# Nanobody substitutions against archaeal ThiS

The target was the thiamine biosynthesis protein ThiS from Archaea.

Target sequence: MRVVLTGAGLDTEIEIDAGSSIHDILVKANIHPSTVIVSYDEKILPHNTSIDDDLTLALIIVSSGG

Starting nanobody, numbered sequentially rather than by an antibody scheme: EVQLQESGGGLVQAGGSLRLSCAASGSISSFYLNGWYRQAPGKQREVVAVIDRDGETYYVDSVKGRFTISRDNAKNTVYLQMNSLKPEDTAVYYCNVSLSGGIYDHEWGKGTLVTVSS

Folding the sequences together gives this model.
Amino acid sequence: MRVVLTGAGLDTEIEIDAGSSIHDILVKANIHPSTVIVSYDEKILPHNTSIDDDLTLALIIVSSGG
Amino acid sequence: EVQLQESGGGLVQAGGSLRLSCAASGSISSFYLNGWYRQAPGKQREVVAVIDRDGETYYVDSVKGRFTISRDNAKNTVYLQMNSLKPEDTAVYYCNVSLSGGIYDHEWGKGTLVTVSS
């Protein structure tokens, strides 16, 4: 399935297996998961969220506070 | 179903501090993600800070070093400590929780108004 990544200087599409997590998508796109959070429909999705459909995800650059 | 209630908003002078609370109803022992969002007049709602199940926190650049998100799992409550407030922080603040690993299983609070005067 195809996922479009936007924001954080990106406008790209990646092919992933159904059920892949946000974390897996970021790794495949060569984006360190600690540097971004992912938005869909105004909501931030946990990095362990599974994606089973073609979506456009917005990346937001963040700083870890932890 | 989970209900969320924000509190702690109000009017404060620039440079001041406020602490927002988001209390969850119901018996949910683990949220996948807790977040604070804000919506300024005439703008889209935007994320401010999130905390995941492992306790890792993430902040947008505009609040980094000034805001702190935290969670008390025993009270089912998420907090946003806001320091060094600026007029541009004026907005309605909403909490949101992710209840599962799915994209649709989120709950929003009703919002609490924060007004920062210069």

Every structure and change in binding described here was computed, and none was measured experimentally.

## 1. Y58S + G101T

This pair was predicted to leave binding about the same as in the starting design. In the binder's CDR2, Tyr58 had rested against target Ile37, Val62 and Ser64, whereas the much shorter serine reached only Val62. In CDR3, Thr101 kept the backbone hydrogen bond that glycine had made to target Ser50 and added a contact with target Asn48. A gain in one loop may have offset a loss in the other, but neither substitution was tested alone. The starting design remained the baseline.

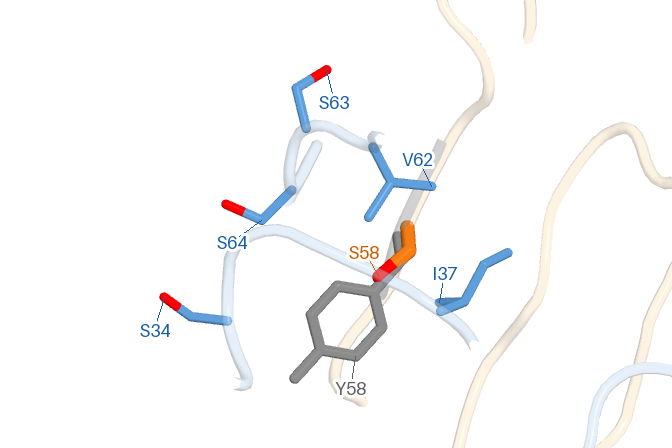
Y58S near target Ile37, Val62 and Ser64, with the old side chain in gray, the new one in orange and target residues in blue. In every panel, a dashed line is a polar contact in that particular model; the text goes by what most predictions agree on, which may be fewer bonds.

## 2. Y58L + N96P

Together, these substitutions were expected to reduce affinity sharply, and the candidate had no reliable bound arrangement. Leucine replaced the binder tyrosine that covered target Ile37, Val62 and Ser64. Binder Asn96, at the base of CDR3, had only grazed target Lys43, but proline restricts the backbone and removes its amide hydrogen, so it may have disturbed the loop's support. The blame could not be assigned to either change, and both were dropped.

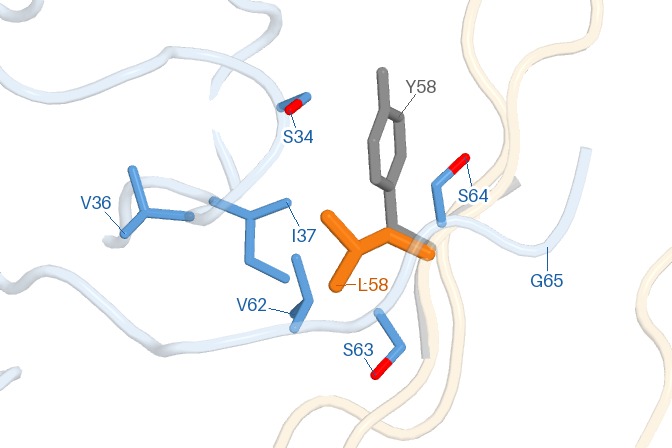
Y58L overlaid on the baseline's pose, with target Ile37, Val62 and Ser64 among the residues shown.

## 3. Y32A

Y32A was predicted to impair binding severely. Tyr32 in the binder's CDR1 had lain against target Pro46 and Asn48, and with alanine there the complex could no longer be modelled with confidence. A lone methyl group was probably too short to cover this stretch of target loop and offered no polar group to the asparagine. The baseline kept its tyrosine.

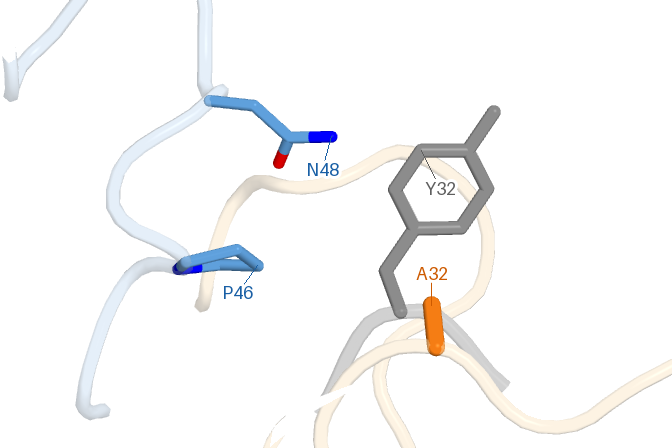
Y32A placed on the baseline's pose beside target Pro46 and Asn48.

## 4. N34M

Swapping binder Asn34 for methionine was expected to neither help nor hurt. Neither side chain at this CDR1 position made a consistent contact with the target, so the added hydrophobic surface apparently had nothing on ThiS to cover. The substitution was not carried forward.

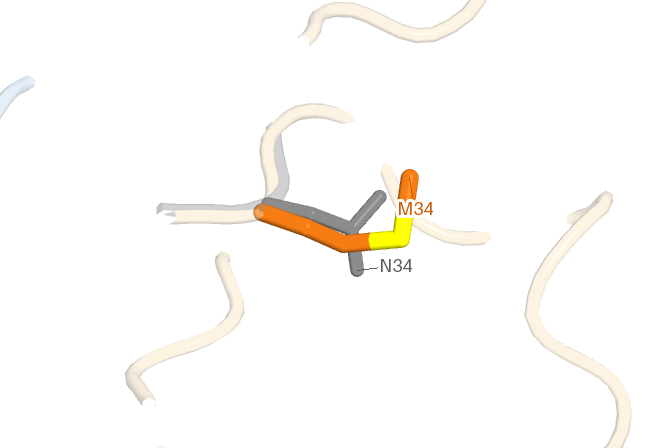
N34M, with no target residue close enough to be drawn.

## 5. Y59W

With Y59W, binding was predicted to improve. Tyr59 in the binder's CDR2 had formed a backbone-to-backbone hydrogen bond with target Ser63 and leaned on target Gly65. Tryptophan preserved that bond and spread across Ser63, Ser64 and Gly65. Serine and glycine leave the main chain exposed, so this C-terminal stretch of ThiS plausibly suited a broad, flat ring.

Elsewhere, binder Glu56 gained a contact with target Gly65 and binder Gly101 a backbone hydrogen bond to target Thr49, while binder Lys64 stopped packing against target Ser63. This candidate became the baseline.

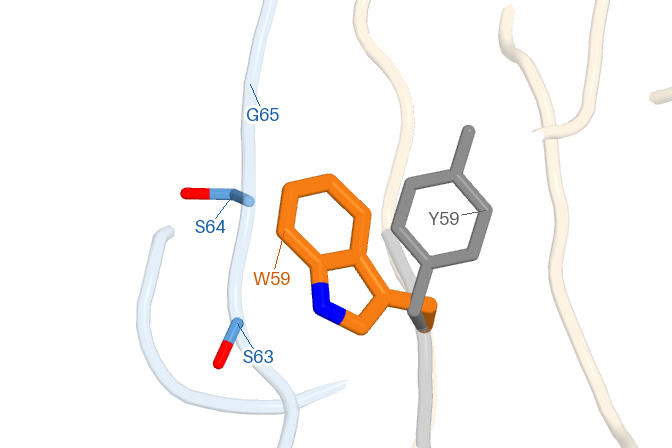
Y59W alongside target Ser63, Ser64 and Gly65.

## 6. L33D + I103V

This combination was expected to hurt badly. Leu33 in the binder's CDR1 had touched target Ile44 and Pro46, and aspartate held on to Pro46 alone. In CDR3, Ile103 had met target Tyr40 and Ile51, while the smaller valine met Tyr40 and Leu45. Binder Tyr104 gained a hydrogen bond to target Asp53, but the contacts of binder Glu56 with target Gly65 and binder Ser98 with target Pro46 disappeared.

Putting a carboxylate against a nonpolar patch was the likelier problem, since a charge is costly to strip of water. The valine could also have contributed, and neither change was kept.

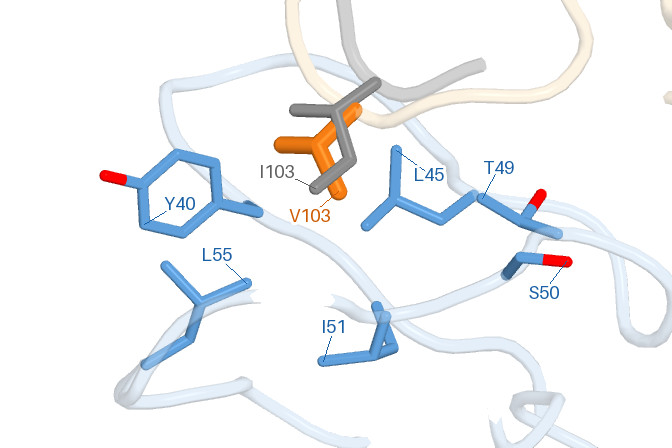
I103V among target Tyr40, Leu45 and Ile51.

## 7. G55H

No real change in affinity was expected from G55H. Gly55 in the binder's CDR2 had sat at the fringe of the interface, hardly reaching target Gly66, and histidine only brushed Gly65 and Gly66. The neighboring binder Glu56 lost its contact with target Gly65. The position seemed to have room for a ring but little for it to grip, and the baseline stayed as it was.

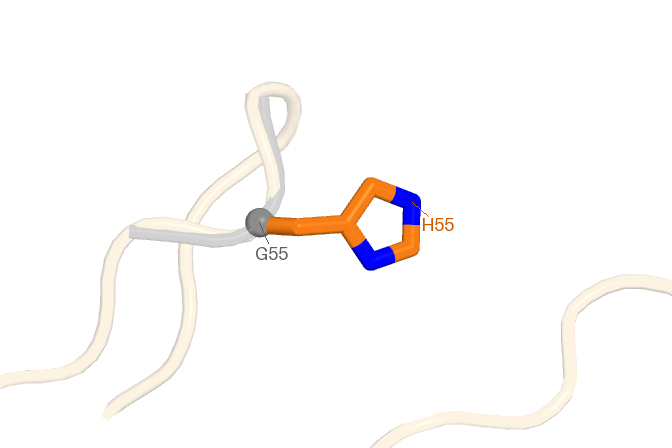
G55H, shown without target residues because none lay near enough.

## 8. W59H

Histidine in place of binder Trp59 was predicted to impair binding greatly. Tryptophan had covered target Ser63 through Gly65, and the histidine candidate yielded no trustworthy docking. Aromatic character alone was evidently insufficient. Imidazole is smaller and more polar than the rings of tyrosine or tryptophan, and it probably covered the target strand poorly. Trp59 was retained.

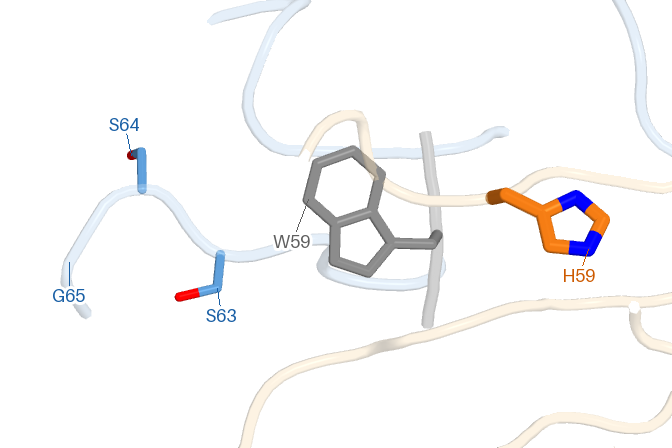
W59H next to target Ser63, Ser64 and Gly65.

## 9. S98N

S98N was expected to enhance affinity. Serine and asparagine at this position in the binder's CDR3 both packed against target Pro46. The slightly larger amide may have fitted the proline more closely, but the contacts did not explain the gain. In fact, the salt bridge between binder Arg45 and target Glu42 was lost, as was the contact between binder Glu56 and target Gly65, which suggested that neither was essential. Asn98 joined Trp59 in the baseline.

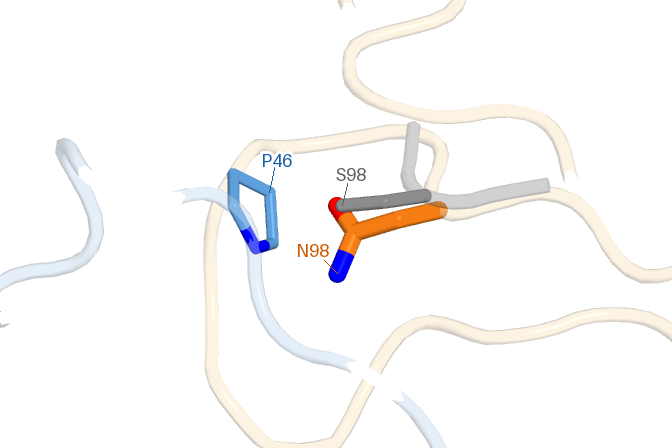
S98N beside target Pro46.

## 10. Y104N

Predicted binding was essentially unchanged by Y104N. Tyr104 in the binder's CDR3 had only skimmed target Tyr40, and asparagine made no lasting contact. Binder Tyr32 picked up a contact with target Asn48, while binder Val50 lost one with target Ile37. The ring at 104 appeared to contribute little, but removing it offered no advantage, so it stayed.

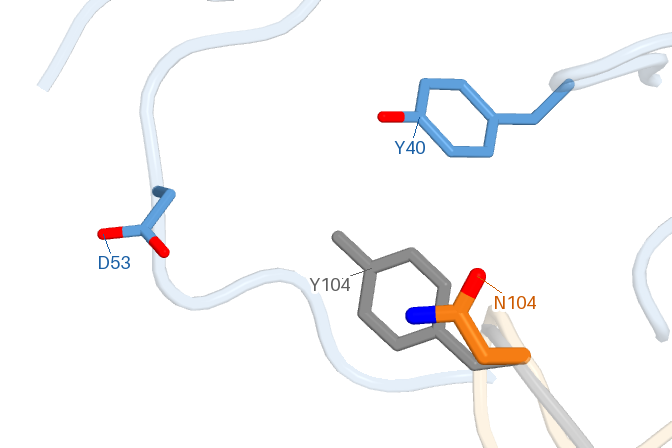
Y104N with target Tyr40 and Asp53.

## 11. Y58N + W59Y

A large reduction in affinity was expected for this pair of CDR2 substitutions. In the baseline, binder Tyr58 touched target Ile37, His47, Val62 and Ser64, and asparagine retained only Ile37 and Val62. Tyrosine at 59 kept the backbone hydrogen bond to target Ser63 but lost tryptophan's packing along Ser63 through Gly65. Binder Lys64 settled back against target Ser63.

Shrinking both neighbors thinned the coverage on one stretch of the target, which probably accounted for the drop. The candidate was set aside.

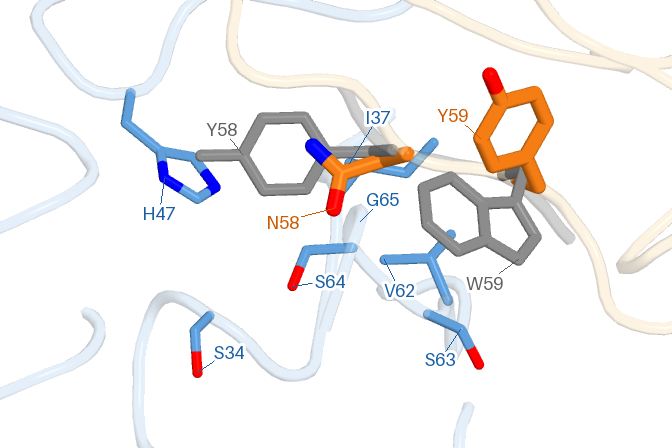
Y58N + W59Y against target Ile37, His47 and the segment from Val62 to Gly65.

## 12. W59Y + N98W

These two changes were predicted to impair binding heavily, leaving no convincing model of the complex. The first removed the binder's indole from target Ser63 through Gly65, and the second put a very bulky residue where binder Asn98 had met target Pro46. Since tyrosine at 59 had supported a bound pose in the starting design, crowding at 98 was a reasonable suspect, though N98W was never tested alone. The baseline was unchanged.

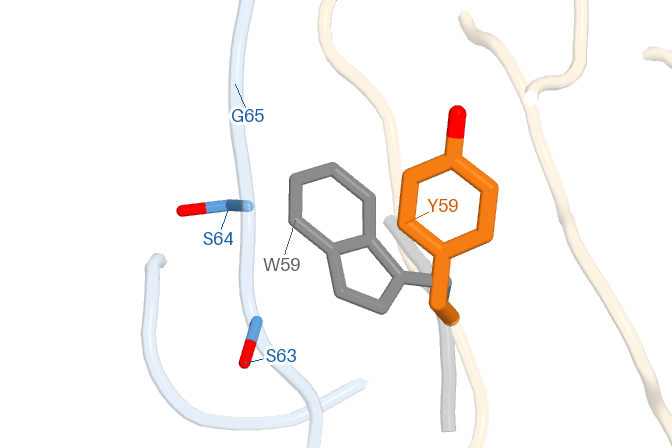
W59Y superimposed on the baseline's pose, next to target Ser63, Ser64 and Gly65.

## 13. W59L

W59L was expected to hurt. Binder Leu59 still made the backbone hydrogen bond to target Ser63, but the packing across Ser63, Ser64 and Gly65 was gone. New contacts from binder Tyr32 to target Pro46 and Asn48, and from binder Lys64 to target Ser63, did not make up the difference. Taken with the tyrosine and histidine results, this suggested that the site favored a wide, flat, largely nonpolar surface over hydrophobicity or a ring alone. Tryptophan stayed.

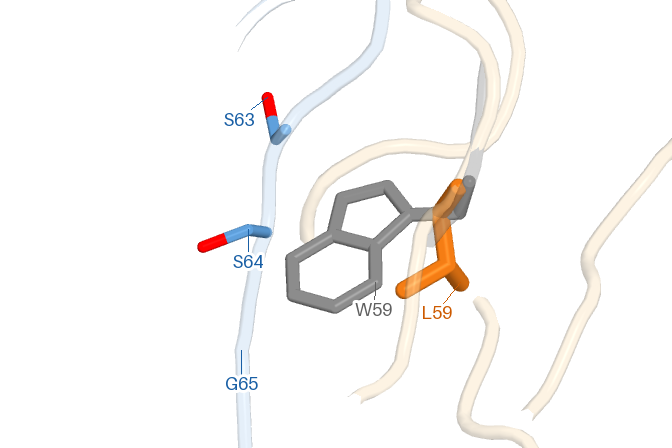
W59L facing target Ser63, Ser64 and Gly65.

## 14. E56D

Shortening binder Glu56 to aspartate was predicted to make little difference to binding. Both residues at this CDR2 position made only glancing contact with target Gly65 and Gly66. The charge was conserved and the extra methylene apparently did little, so the baseline kept glutamate.

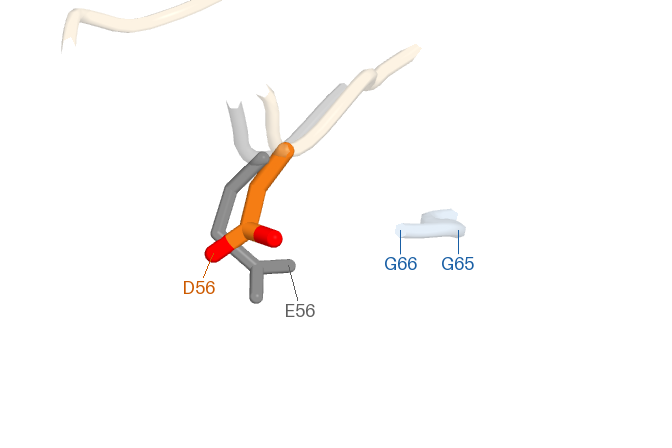
E56D near target Gly65 and Gly66.

## 15. Y58N

On its own, Y58N was expected to reduce affinity. As in candidate 11, the binder's asparagine kept target Ile37 and Val62 but lost His47 and Ser64. The penalty was smaller with Trp59 still present, consistent with both positions contributing. Limited reach was a plausible cause, although the still shorter serine had been tolerated in candidate 1, where G101T may have compensated. The substitution was not adopted.

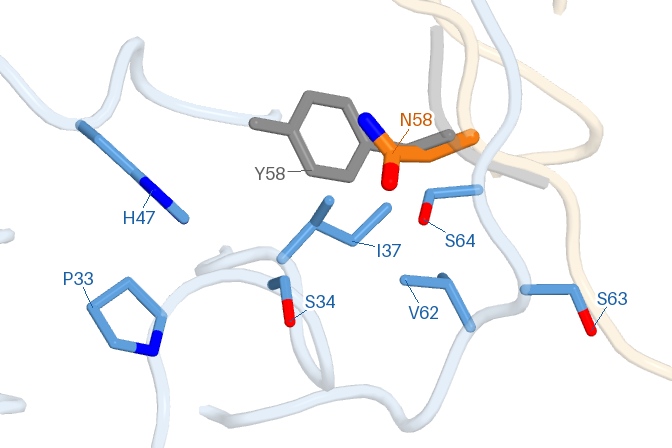
Y58N surrounded by target Ile37, His47, Val62 and Ser64.

## 16. Y32E + Y58K

This pair was predicted to improve binding. Binder Tyr32 made only marginal contact with target Pro46 in the baseline, whereas glutamate packed against it and formed a hydrogen bond to target Asn48. Unlike alanine, glutamate had both the length and the polar end to engage this loop.

Binder Lys58 gave up tyrosine's contact with target His47 but kept Ile37, Val62 and Ser64, added Ser34, and hydrogen-bonded to the backbone of Pro33. Its methylenes could plausibly stand in for the ring while its amino group reached a carbonyl. Binder Val50 lost its contact with target Ile37. Neither substitution was isolated, so the credit belonged to the pair, and both were kept.

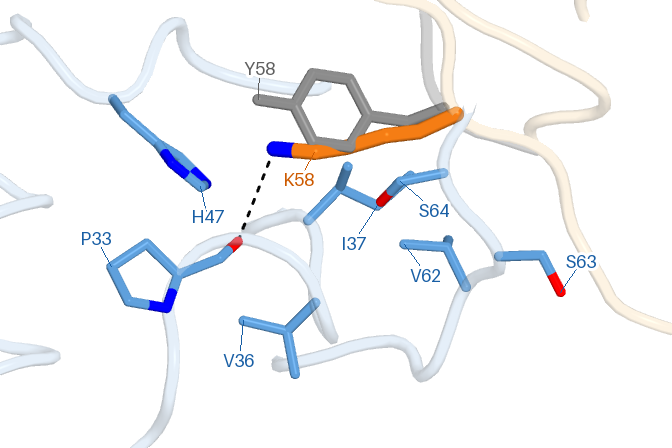
Y58K with target Pro33, Ile37, Val62 and Ser64.

## The best design and what the predictions favor

The best design carried Y32E + Y58K + Y59W + S98N. It had a confidently modelled interface and was predicted to bind far better than the starting nanobody.

Final sequence: EVQLQESGGGLVQAGGSLRLSCAASGSISSFELNGWYRQAPGKQREVVAVIDRDGETKWVDSVKGRFTISRDNAKNTVYLQMNSLKPEDTAVYYCNVNLSGGIYDHEWGKGTLVTVSS

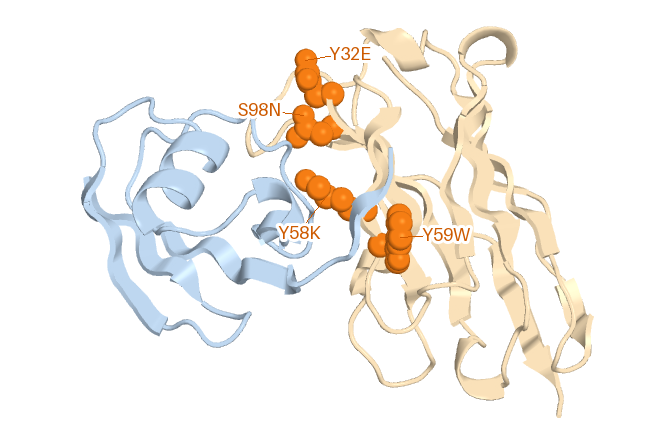
The whole final complex, with the target in pale blue, the binder in pale orange and side chains that differ from the start as orange spheres.

The predictions favored a close fit along the target's C-terminal strand. Binder Thr57 and Trp59 made backbone hydrogen bonds to target Gly65 and Ser63, and tryptophan was the best side chain tried at 59. Position 58 appeared to suit a long side chain able to cover target Ile37, Val62 and Ser64, with a polar tip that could reach the Pro33 backbone.

Along the target loop from Lys43 to Asn48, the favored binder had a residue with reach and a polar end at 32, nonpolar Leu33 against target Ile44 and Pro46, and a modest amide at 98. Binder Tyr37, Val47, Val50, His106 and Trp108 supported this region through target Lys43 and Ile44 but were never varied. Nearby, binder Ile103 covered target Tyr40 and Ile51. The changes tried at binder positions 34, 55, 56 and 104 made little difference.

The predictions argued most directly against alanine at binder position 32, asparagine at 58, and histidine or leucine at 59. Aspartate at 33, proline at 96 and tryptophan at 98 also looked worth avoiding, though each was seen only alongside another substitution.